The target is a thermonuclease family protein, or possibly one domain of it.

Target sequence: MTDETDLYFYKATVRRVVDGDTVDLDVDLGMKCHVHERIRFNNFDAPETYGVKKDSEEYQRGLAAKIELQTLLPVGREVFVKTFKDKTGKYGRYIAQIFTGGINVGEFMVSSGHEK

Starting nanobody, numbered sequentially along the chain as the target is: QVQLVESGGGLVQAGDSLRLSCAASGRATSNTYDGWFRQALGKEREFVAVINYDGSSTYYTDSVKGRFTISRDNAKNTVYLQMNSLKPEDTAVYYCARYIVEEGEDGDGDEIETYWGQGTQVTVSS

A model of the two together, with the target as the first chain:
Amino acid sequence: MTDETDLYFYKATVRRVVDGDTVDLDVDLGMKCHVHERIRFNNFDAPETYGVKKDSEEYQRGLAAKIELQTLLPVGREVFVKTFKDKTGKYGRYIAQIFTGGINVGEFMVSSGHEK
Amino acid sequence: QVQLVESGGGLVQAGDSLRLSCAASGRATSNTYDGWFRQALGKEREFVAVINYDGSSTYYTDSVKGRFTISRDNAKNTVYLQMNSLKPEDTAVYYCARYIVEEGEDGDGDEIETYWGQGTQVTVSS
């Protein structure tokens, strides 16, 4: 029996990690349909690296988050993504949760101390 | 191509200190960051510490703040992790890493070329 918690759950392949909370995915929508989407975690917010002094603590924190995320999500890794319809901002990033190897990636990043 | 070799791991008791070393085959430039990650059995590799090229800026994961110190000696092309007040939960394989950061185009994030050492085991018994 399928319930509503199964909606908007897709296979995807990692294309690249953009920063500590943003990932480009090739999302398999089924029916021979794939889209490339830039995903931001709905459950994790990383320190900023864009426009931040490279010798600052914030930059070091953002670098650490990005590197940890790249380690979890190497290019080509198959993941599962659960997307949410509520999007904000004018550039069309989707918010989502990402799962790999039985873990919720955003929750791992929070528990590892990378939250802004 | 950068090669990194860790040393200094071992078996110690809770409360002890260890100093890890990471010898790099190439010198650091202004785009270089070096760091330490660790991986406990059955867990994902996790961030420990990072240092910029001249040692002026460092950052640590919360669980090691106040106990661990990352440092560098650029004359020797070596990065260190001084680990004090060790706890059983610090038990892991410790990896040094070098990150060479190149600025990306707007909105695409920086490009990071990452090099890893082979790891050194640290075991802390209670």
């Amino acid at each position: 029996m399928t319930d509503e918690t199964d909606l908007y759950f897709y296979k995807a392949t990692v294309r690249r990690v953009v920063d500590g909370d943003t990932v480009d995915l090739d999302v398999d929508l089924g029916m021979k349909c794939h889209v490339h989407e830039r995903i931001r975690f709905n459950n994790f917010d990383a320190p900023e690296t864009y426009g931040v002094k490279k010798d600052s603590e914030e930059y070091q924190r953002g670098l650490a988050a990005k590197i940890e995320l790249q380690t979890l999500l190497p290019v080509g890794r198959e993941v599962f993504v659960k997307t949410f319809k509520d999007k904000t901002g004018k550039y069309g990033r989707y918010i989502a949760q990402i799962f790999t190897g039985g873990i919720n990636v955003g929750e791992f990043m929070v528990s590892s101390g990378h939250e802004k | 191509q950068v090669q990194l070799v860790e040393s200094g791991g071992g078996l110690v008791q809770a409360g002890d200190s260890l100093r890890l070393s990471c010898a790099a085959s190439g010198r650091a430039t202004s785009n270089t960051y070096d760091g330490w990650f660790r991986q406990a059995l059955g867990k994902e590799r996790e961030f420990v510490a990072v240092i910029n090229y001249d040692g002026s800026s460092t950052y640590y994961t919360d669980s090691v703040k106040g106990r661990f110190t990352i440092s560098r000696d650029n004359a020797k092309n070596t990065v260190y992790l001084q680990m004090n007040s060790l706890k059983p939960e610090d038990t892991a394989v410790y990896y040094c890493a070098r990150y060479i950061v190149e600025e990306g185009e707007d909105g695409d994030g920086d490009e990071i070329e990452t090099y890893w050492g082979q790891g050194t085991q640290v075991t802390v018994s209670s």

Every structure and every effect on binding described here is predicted by computation, not measured.

The first candidate puts tyrosine in place of the binder's Asn52 and Ser57 in CDR2, and phenylalanine in place of Tyr99 in CDR3. Asn52 grazes target Asp55 and Gln60, Ser57 hydrogen-bonds to Gln60 and the Asp55 backbone, and Tyr99 rests on target Ile67. The modelled interface deteriorates, so the starting design remains the reference. Phe99 keeps its contact and the new tyrosines lie against Gln60, but the hydrogen bonds from position 57 vanish. Bulk there may be costly, although the edits cannot be separated.

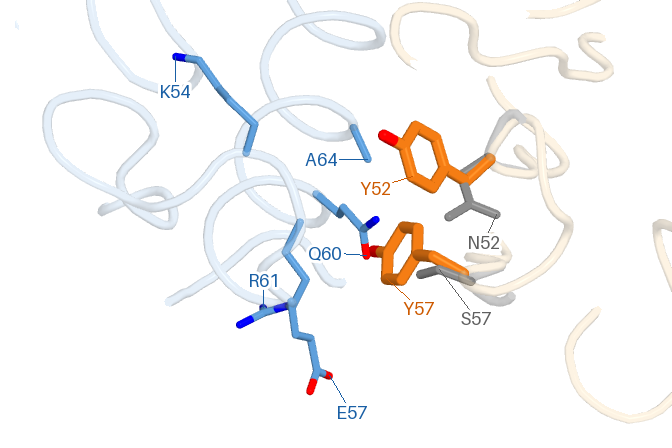
Tyrosine in place of Ser57 and Asn52 near target Glu57, Gln60 and Arg61, with the old binder overlaid on the new pose (old side chains gray, new ones orange, target residues blue). In every panel, a dashed line is a polar contact in that particular model; a bond that most other predictions lack is treated as absent in the text.

Next, the binder receives methionine in place of Tyr33, valine in place of Asn52 and aspartate in place of Ser57. Tyr33, in CDR1, lies against target Tyr59, Gln60 and Leu63 and hydrogen-bonds to the Lys54 backbone, while the CDR2 pair sits by Asp55 and Gln60. These edits are expected to reduce affinity sharply. No reliable pose emerges, but losing the ring and bringing a carboxylate toward target Asp55 are both plausible causes.

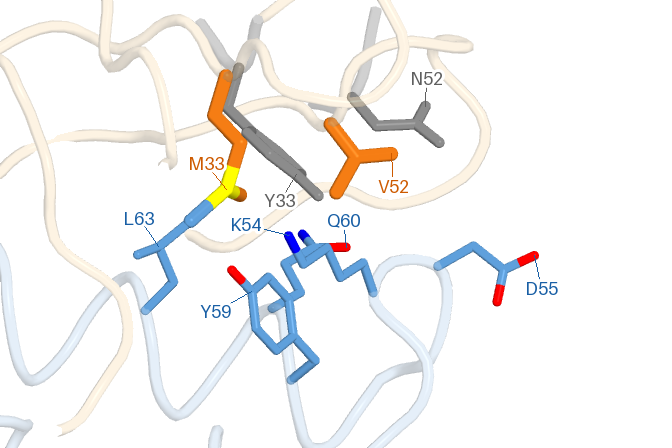
Methionine in place of Tyr33 and valine in place of Asn52, with target Lys54, Asp55, Tyr59, Gln60 and Leu63.

Aspartate in place of the binder's Tyr99 changes a residue that leans on Ile67 of the target helix. The modelled interface deteriorates severely, and the binder can no longer be placed with confidence. A likely reason is the cost of stripping water from a charged group beside a hydrocarbon side chain.

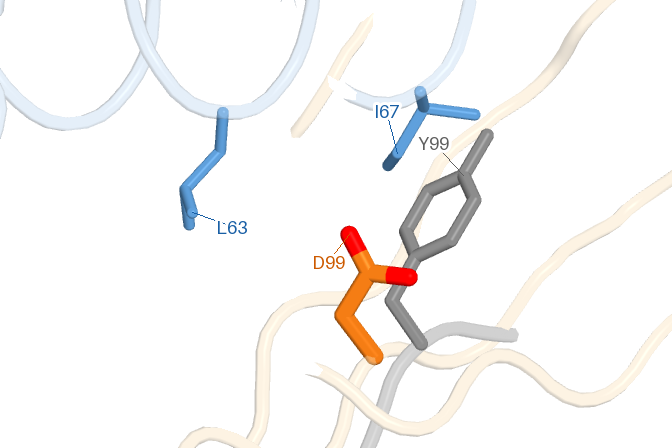
Aspartate in place of Tyr99, with target Leu63 and Ile67.

Another candidate combines aspartate in place of Ser57 with two CDR3 edits, arginine in place of Asp110 and aspartate in place of Glu111. Ser57 bonds to target Asp55 and Gln60, and Glu111 just reaches Arg16. Asp110 forms a salt bridge with target Lys54 and hydrogen bonds with Tyr59 and Lys66. The combination is expected to reduce affinity greatly and yields no dependable pose. Both Arg110 and Asp57 could face like charges, so repulsion is a reasonable suspicion.

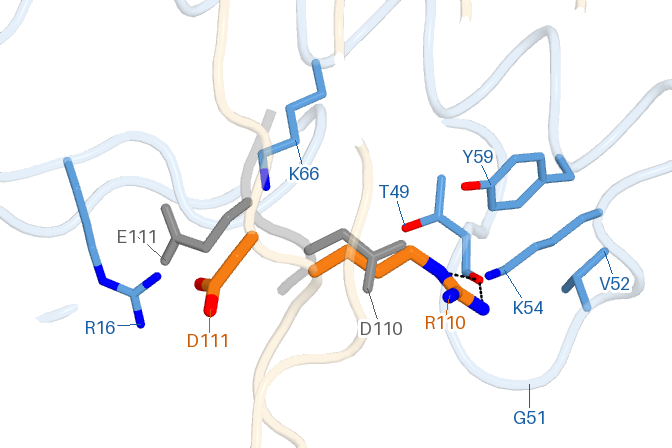
Arginine in place of Asp110 and aspartate in place of Glu111, with target Arg16, Lys54, Tyr59 and Lys66.

Threonine in place of Val101 adds a hydroxyl to a CDR3 position that only brushes target Tyr59 and Leu63. Predicted affinity is essentially unchanged, and the edit is not kept. Threonine makes the same marginal contact, probably because it resembles valine in shape. Backbone hydrogen bonds from elsewhere in CDR3 to target Arg16 and Arg38 disappear without evident cost.

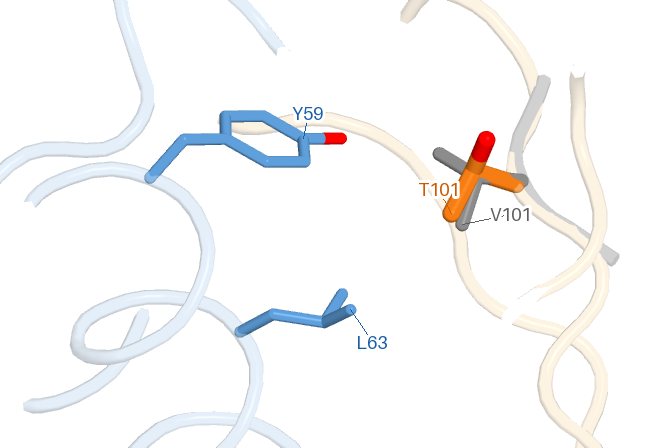
Threonine in place of Val101, with target Tyr59 and Leu63.

The binder then takes glutamate in place of Tyr33, glutamine in place of Asn52 and arginine in place of its own Tyr59. Tyr33 covers the target surface around Leu63, and Asn52 skims Asp55 and Gln60. The binder's Tyr59, in CDR2, lies against target Glu57 and Arg61 and hydrogen-bonds to the latter. The modelled interface deteriorates drastically, leaving no trustworthy pose. Exchanging interfacial rings for charges probably sacrifices packing, and Arg59 may also repel target Arg61.

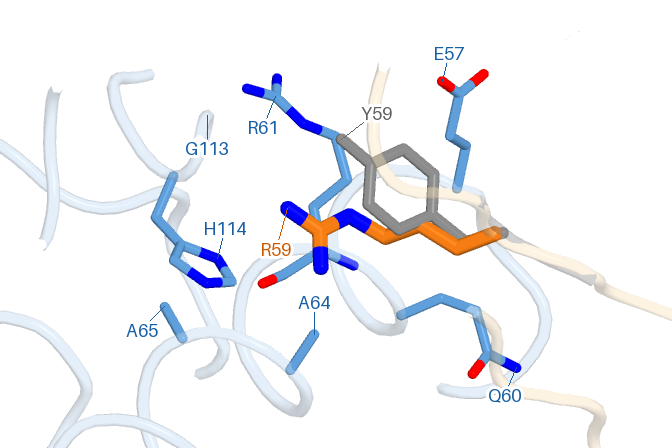
Arginine in place of the binder's Tyr59, overlaid on the earlier pose near target Glu57, Gln60, Arg61 and Ala64.

Phenylalanine in place of Tyr33 removes only the hydroxyl from the binder residue that bonds to the target's Lys54 backbone and contacts its Tyr59, Gln60 and Leu63. This edit is expected to enhance affinity, and the candidate becomes the reference. The ring retains its neighbours and now packs against Lys54, although the binder's Asp110 loses its salt bridge to that lysine. The site appears to value a nonpolar ring above the hydrogen bond.

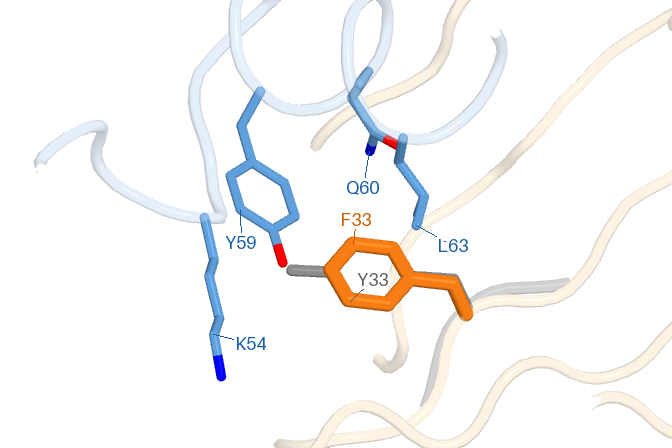
Phenylalanine in place of Tyr33, with target Lys54, Tyr59, Gln60 and Leu63.

Glutamate in place of Asp106 lengthens a CDR3 side chain that has no persistent contact with the target. The modelled interface holds steady, and the reference stands. Glu106 reaches target Tyr50, but this apparently peripheral contact brings no net benefit.

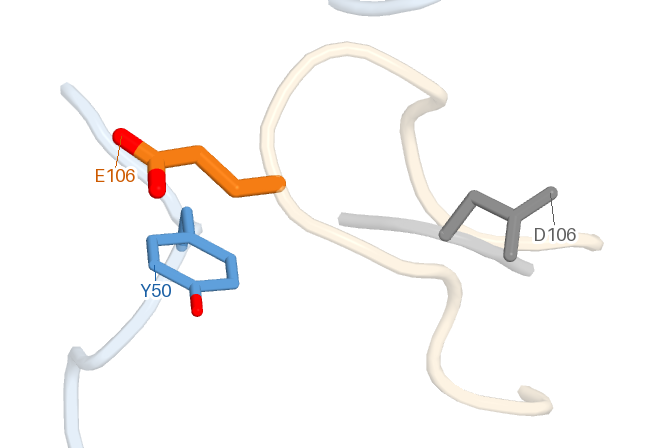
Glutamate in place of Asp106 beside target Tyr50, with the old binder overlaid on the new pose.

The following candidate carries leucine in place of both Ile51 and Ser57, with threonine in place of Asp108 in CDR3. Ile51 scarcely meets target Gln60, Ser57 bonds to Gln60 and Asp55, and Asp108 forms salt bridges with Arg16 and Arg38 on the target's strands. Together the edits are expected to reduce affinity. Leu51 has no lasting contact, Leu57 lies against target Glu57, Gln60 and Arg61 without hydrogen bonding, and Thr108 only grazes Arg16. Lost polar interactions at either site could be responsible.

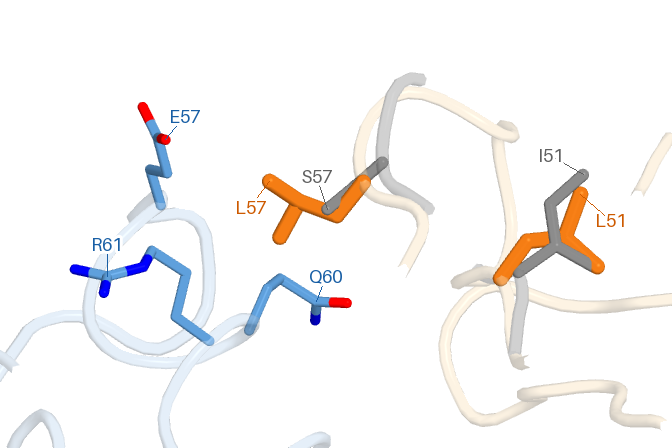
Leucine in place of Ser57 and Ile51 near target Glu57, Gln60 and Arg61, with the old binder overlaid on the new pose.

Serine in place of Thr58 trims a methyl group from a CDR2 residue at the fringe of target Gln60. No appreciable change in affinity is predicted, and threonine stays. Serine touches Gln60 just as lightly, suggesting that the methyl contributes little.

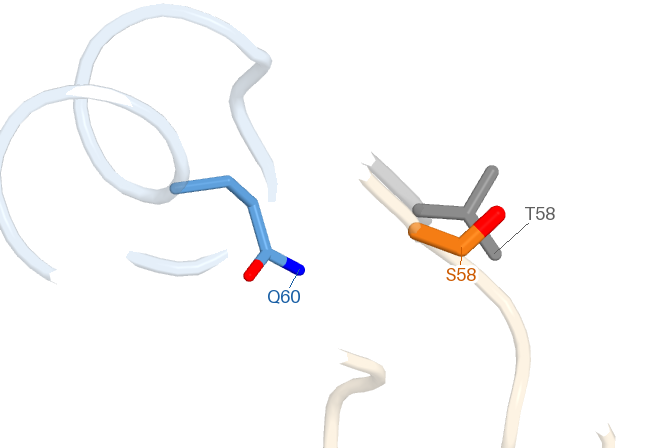
Serine in place of Thr58, with target Gln60.

Glutamine in place of Asn31 in CDR1 comes together with aspartate in place of Ser57 and isoleucine in place of Thr58. Asn31 and Thr58 make glancing contact with target Lys54 and Gln60, respectively, while Ser57 bonds to Asp55 and Gln60. The modelled interface deteriorates greatly, and the pose is uncertain. Every candidate so far with Asp57 has fared this way, which suggests a conflict with target Asp55 and Glu57, though that edit is never tested alone.

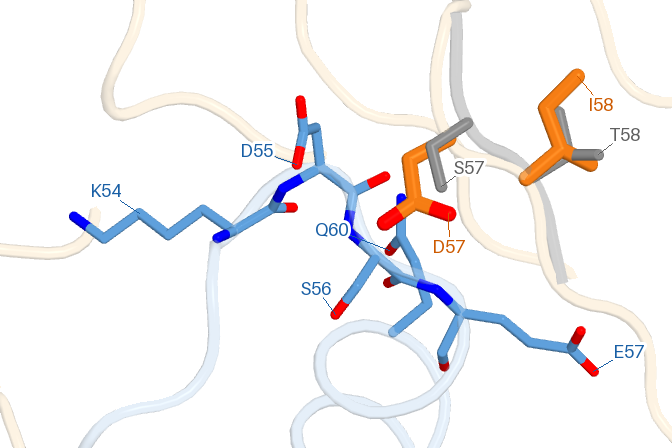
Aspartate in place of Ser57 and isoleucine in place of Thr58, overlaid on the earlier pose near target Asp55, Glu57 and Gln60.

Asparagine in place of the binder's Tyr59 replaces a ring that, in the current reference, rests on target Gln60, Arg61 and Ala64. The edit is expected to reduce affinity. Asn59 makes only faint contact with Glu57, Gln60 and Arg61, so a short amide seems unable to cover this stretch of helix.

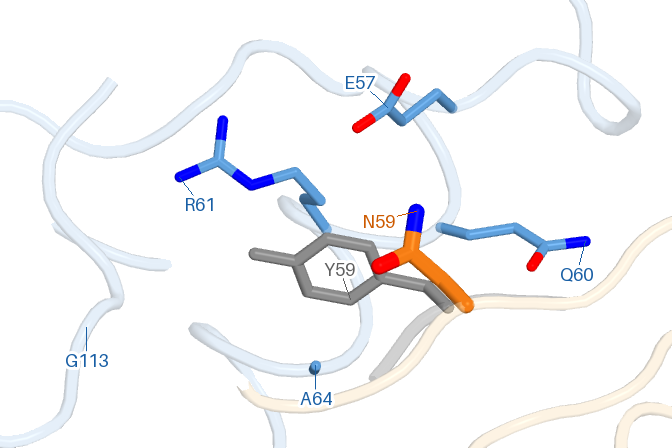
Asparagine in place of the binder's Tyr59, with target Glu57, Gln60, Arg61 and Ala64.

Histidine in place of Ser57 alters just the binder residue that hydrogen-bonds to target Gln60 and the Asp55 backbone. Here the modelled interface deteriorates markedly. His57 contacts Glu57 and Gln60 but makes none of serine's bonds, and the binder's Val50 loses its packing against Gln60. With the edit isolated, this is the clearest indication that the site accommodates bulk poorly.

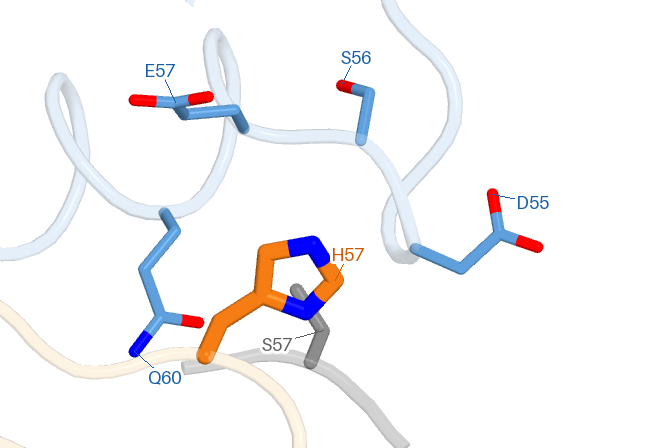
Histidine in place of Ser57, with target Asp55, Ser56, Glu57 and Gln60.

A further candidate has phenylalanine in place of the binder's Tyr59, alanine in place of Tyr99 and arginine in place of Glu111. The tyrosines contact the target helix, the first at Gln60, Arg61 and Ala64 and the second at Ile67, while Glu111 now forms a salt bridge with Arg16. The set is expected to enhance affinity, and all three edits enter the reference.

Phe59 lies against target Glu57 and Arg61, and Arg111 has no stable partner. Ala99 hardly reaches Ile67, but the framework residue Trp116 now packs there, perhaps using the vacated space. No single edit can be credited, though the result suggests that Asp99 suffered more from its charge than from the missing ring.

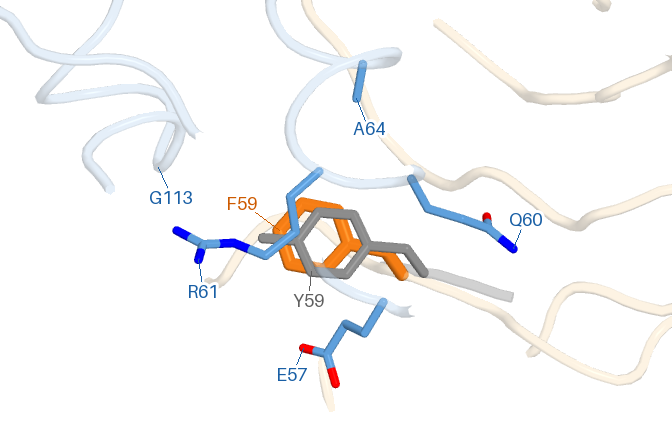
Phenylalanine in place of the binder's Tyr59, with target Glu57, Gln60, Arg61 and Ala64.

Proline in place of Ser57 is then combined with arginine in place of Gly107 and glutamine in place of Asp108. Ser57 bonds to target Gln60, the Gly107 backbone bonds to Arg38, and Asp108 pairs with Arg16 and Arg38. Predicted affinity stays about level, so none of the edits is adopted. Pro57 and Arg107 preserve backbone hydrogen bonds, while Gln108 hydrogen-bonds to Arg16. Compact proline may fit where larger residues do not, and neutral bonds may partly replace the salt bridges.

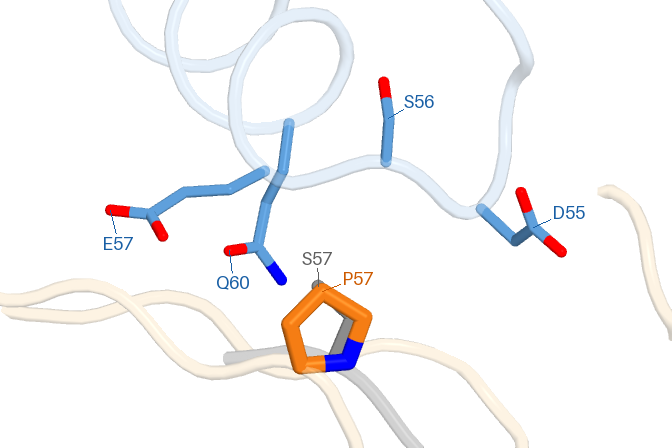
Proline in place of Ser57, with target Asp55, Ser56, Glu57 and Gln60.

The next edits are proline in place of Val50 and leucine in place of Phe59 in CDR2, and glutamine in place of Gly109 in CDR3. Val50 contacts target Gln60, Phe59 covers Glu57 and Arg61, and Gly109 lightly touches Val18 and Lys66. They are expected to reduce affinity substantially. Pro50 and Leu59 keep the same partners and Gln109 packs against Val18, although the binder's Phe33 and Ser57 lose packing on Gln60. These modest shifts do not explain so large an effect, which might reflect backbone strain or the lost ring.

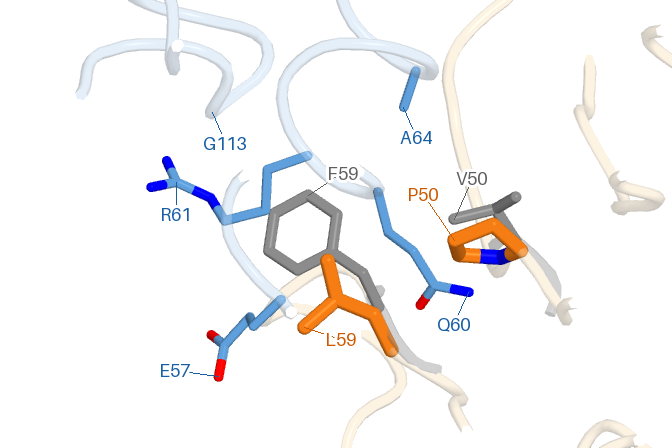
Leucine in place of Phe59 and proline in place of Val50, with target Glu57, Gln60, Arg61 and Ala64.

Tyrosine in place of Phe59 is tried alongside glutamate in place of Asp106 and tryptophan in place of Ile112. Phe59 rests on target Glu57 and Arg61, Asp106 has no regular partner, and Ile112, in CDR3, contacts Leu63 and Lys66. The modelled interface improves, making this candidate the reference. The binder's Tyr59 keeps the same neighbours and Glu106 remains free. Trp112 reaches across target Val17, Val18, Lys66 and Gln70 and hydrogen-bonds to Gln70. That broader coverage could help, but its contribution is not isolated.

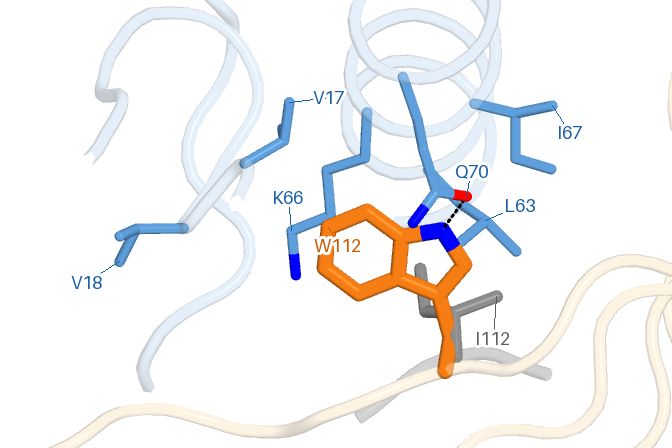
Tryptophan in place of Ile112, with target Val17, Val18, Leu63, Lys66, Ile67 and Gln70.

Serine in place of Trp112 removes the binder's indole from target Val17, Val18, Lys66 and Gln70. The modelled interface is about as good as before, and tryptophan is retained. Ser112 hydrogen-bonds to Lys66, while the binder's Tyr59 gains a bond to Arg61, Val101 packs on Leu63 and Glu106 reaches Tyr50. These contacts may compensate, and the preceding gain cannot simply be attributed to tryptophan's size.

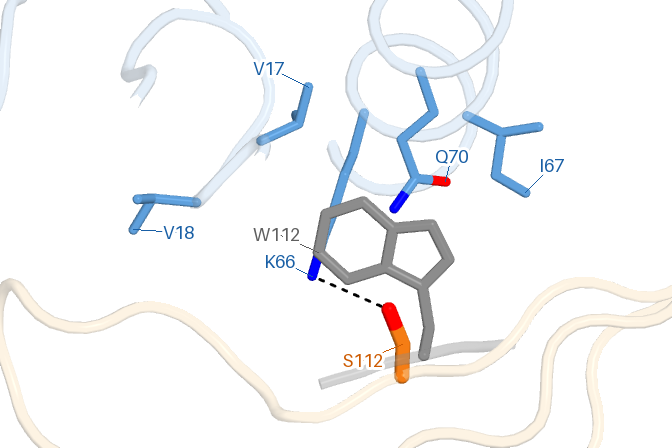
Serine in place of Trp112, with target Val17, Val18, Lys66, Ile67 and Gln70.

The best design overall is therefore the reference with Phe33, Ala99, Glu106, Arg111 and Trp112, and with the original tyrosine restored at position 59. It has a confidently modelled interface and is expected to enhance affinity greatly relative to the starting nanobody.

Final sequence: QVQLVESGGGLVQAGDSLRLSCAASGRATSNTFDGWFRQALGKEREFVAVINYDGSSTYYTDSVKGRFTISRDNAKNTVYLQMNSLKPEDTAVYYCARAIVEEGEEGDGDRWETYWGQGTQVTVSS

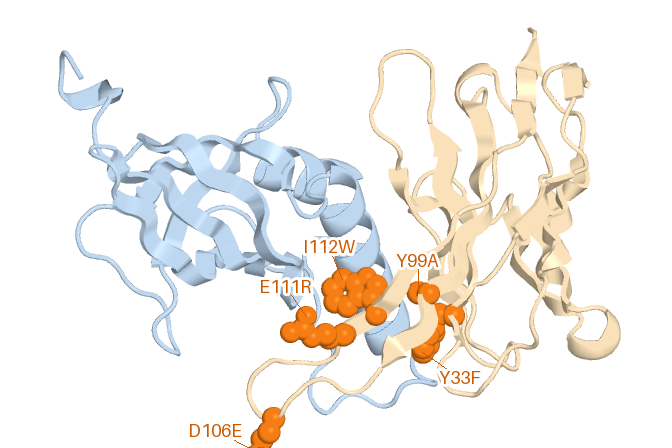
The final complex, with the target pale blue, the binder pale orange and the side chains that differ from the start as orange spheres.

The predictions favor a binder that covers the target helix with aromatic rings: phenylalanine at position 33 against target Lys54, Tyr59, Gln60 and Leu63, and tyrosine or phenylalanine at position 59 against Glu57 and Arg61. Position 57 should stay compact and uncharged, with serine bonding to the target backbone from Asp55 to Glu57. The unedited framework residues Phe37, Glu44, Phe47 and Trp116 extend the interface over target Ala64, Ile67, Glu68, Leu72 and Phe108.

In CDR3, the predictions support a neutral residue at position 99, where alanine suffices, and aspartate or possibly glutamine at 108, facing target Arg16 and Arg38. Position 112 accepts tryptophan or serine, and the conservative edits at 58, 101 and 106 matter little. The edits to avoid are bulk at 57, aspartate at 99 and a small polar residue at 59. Combined edits also argue, less directly, against aspartate at 57, loss of the ring at 33 and arginine at 110.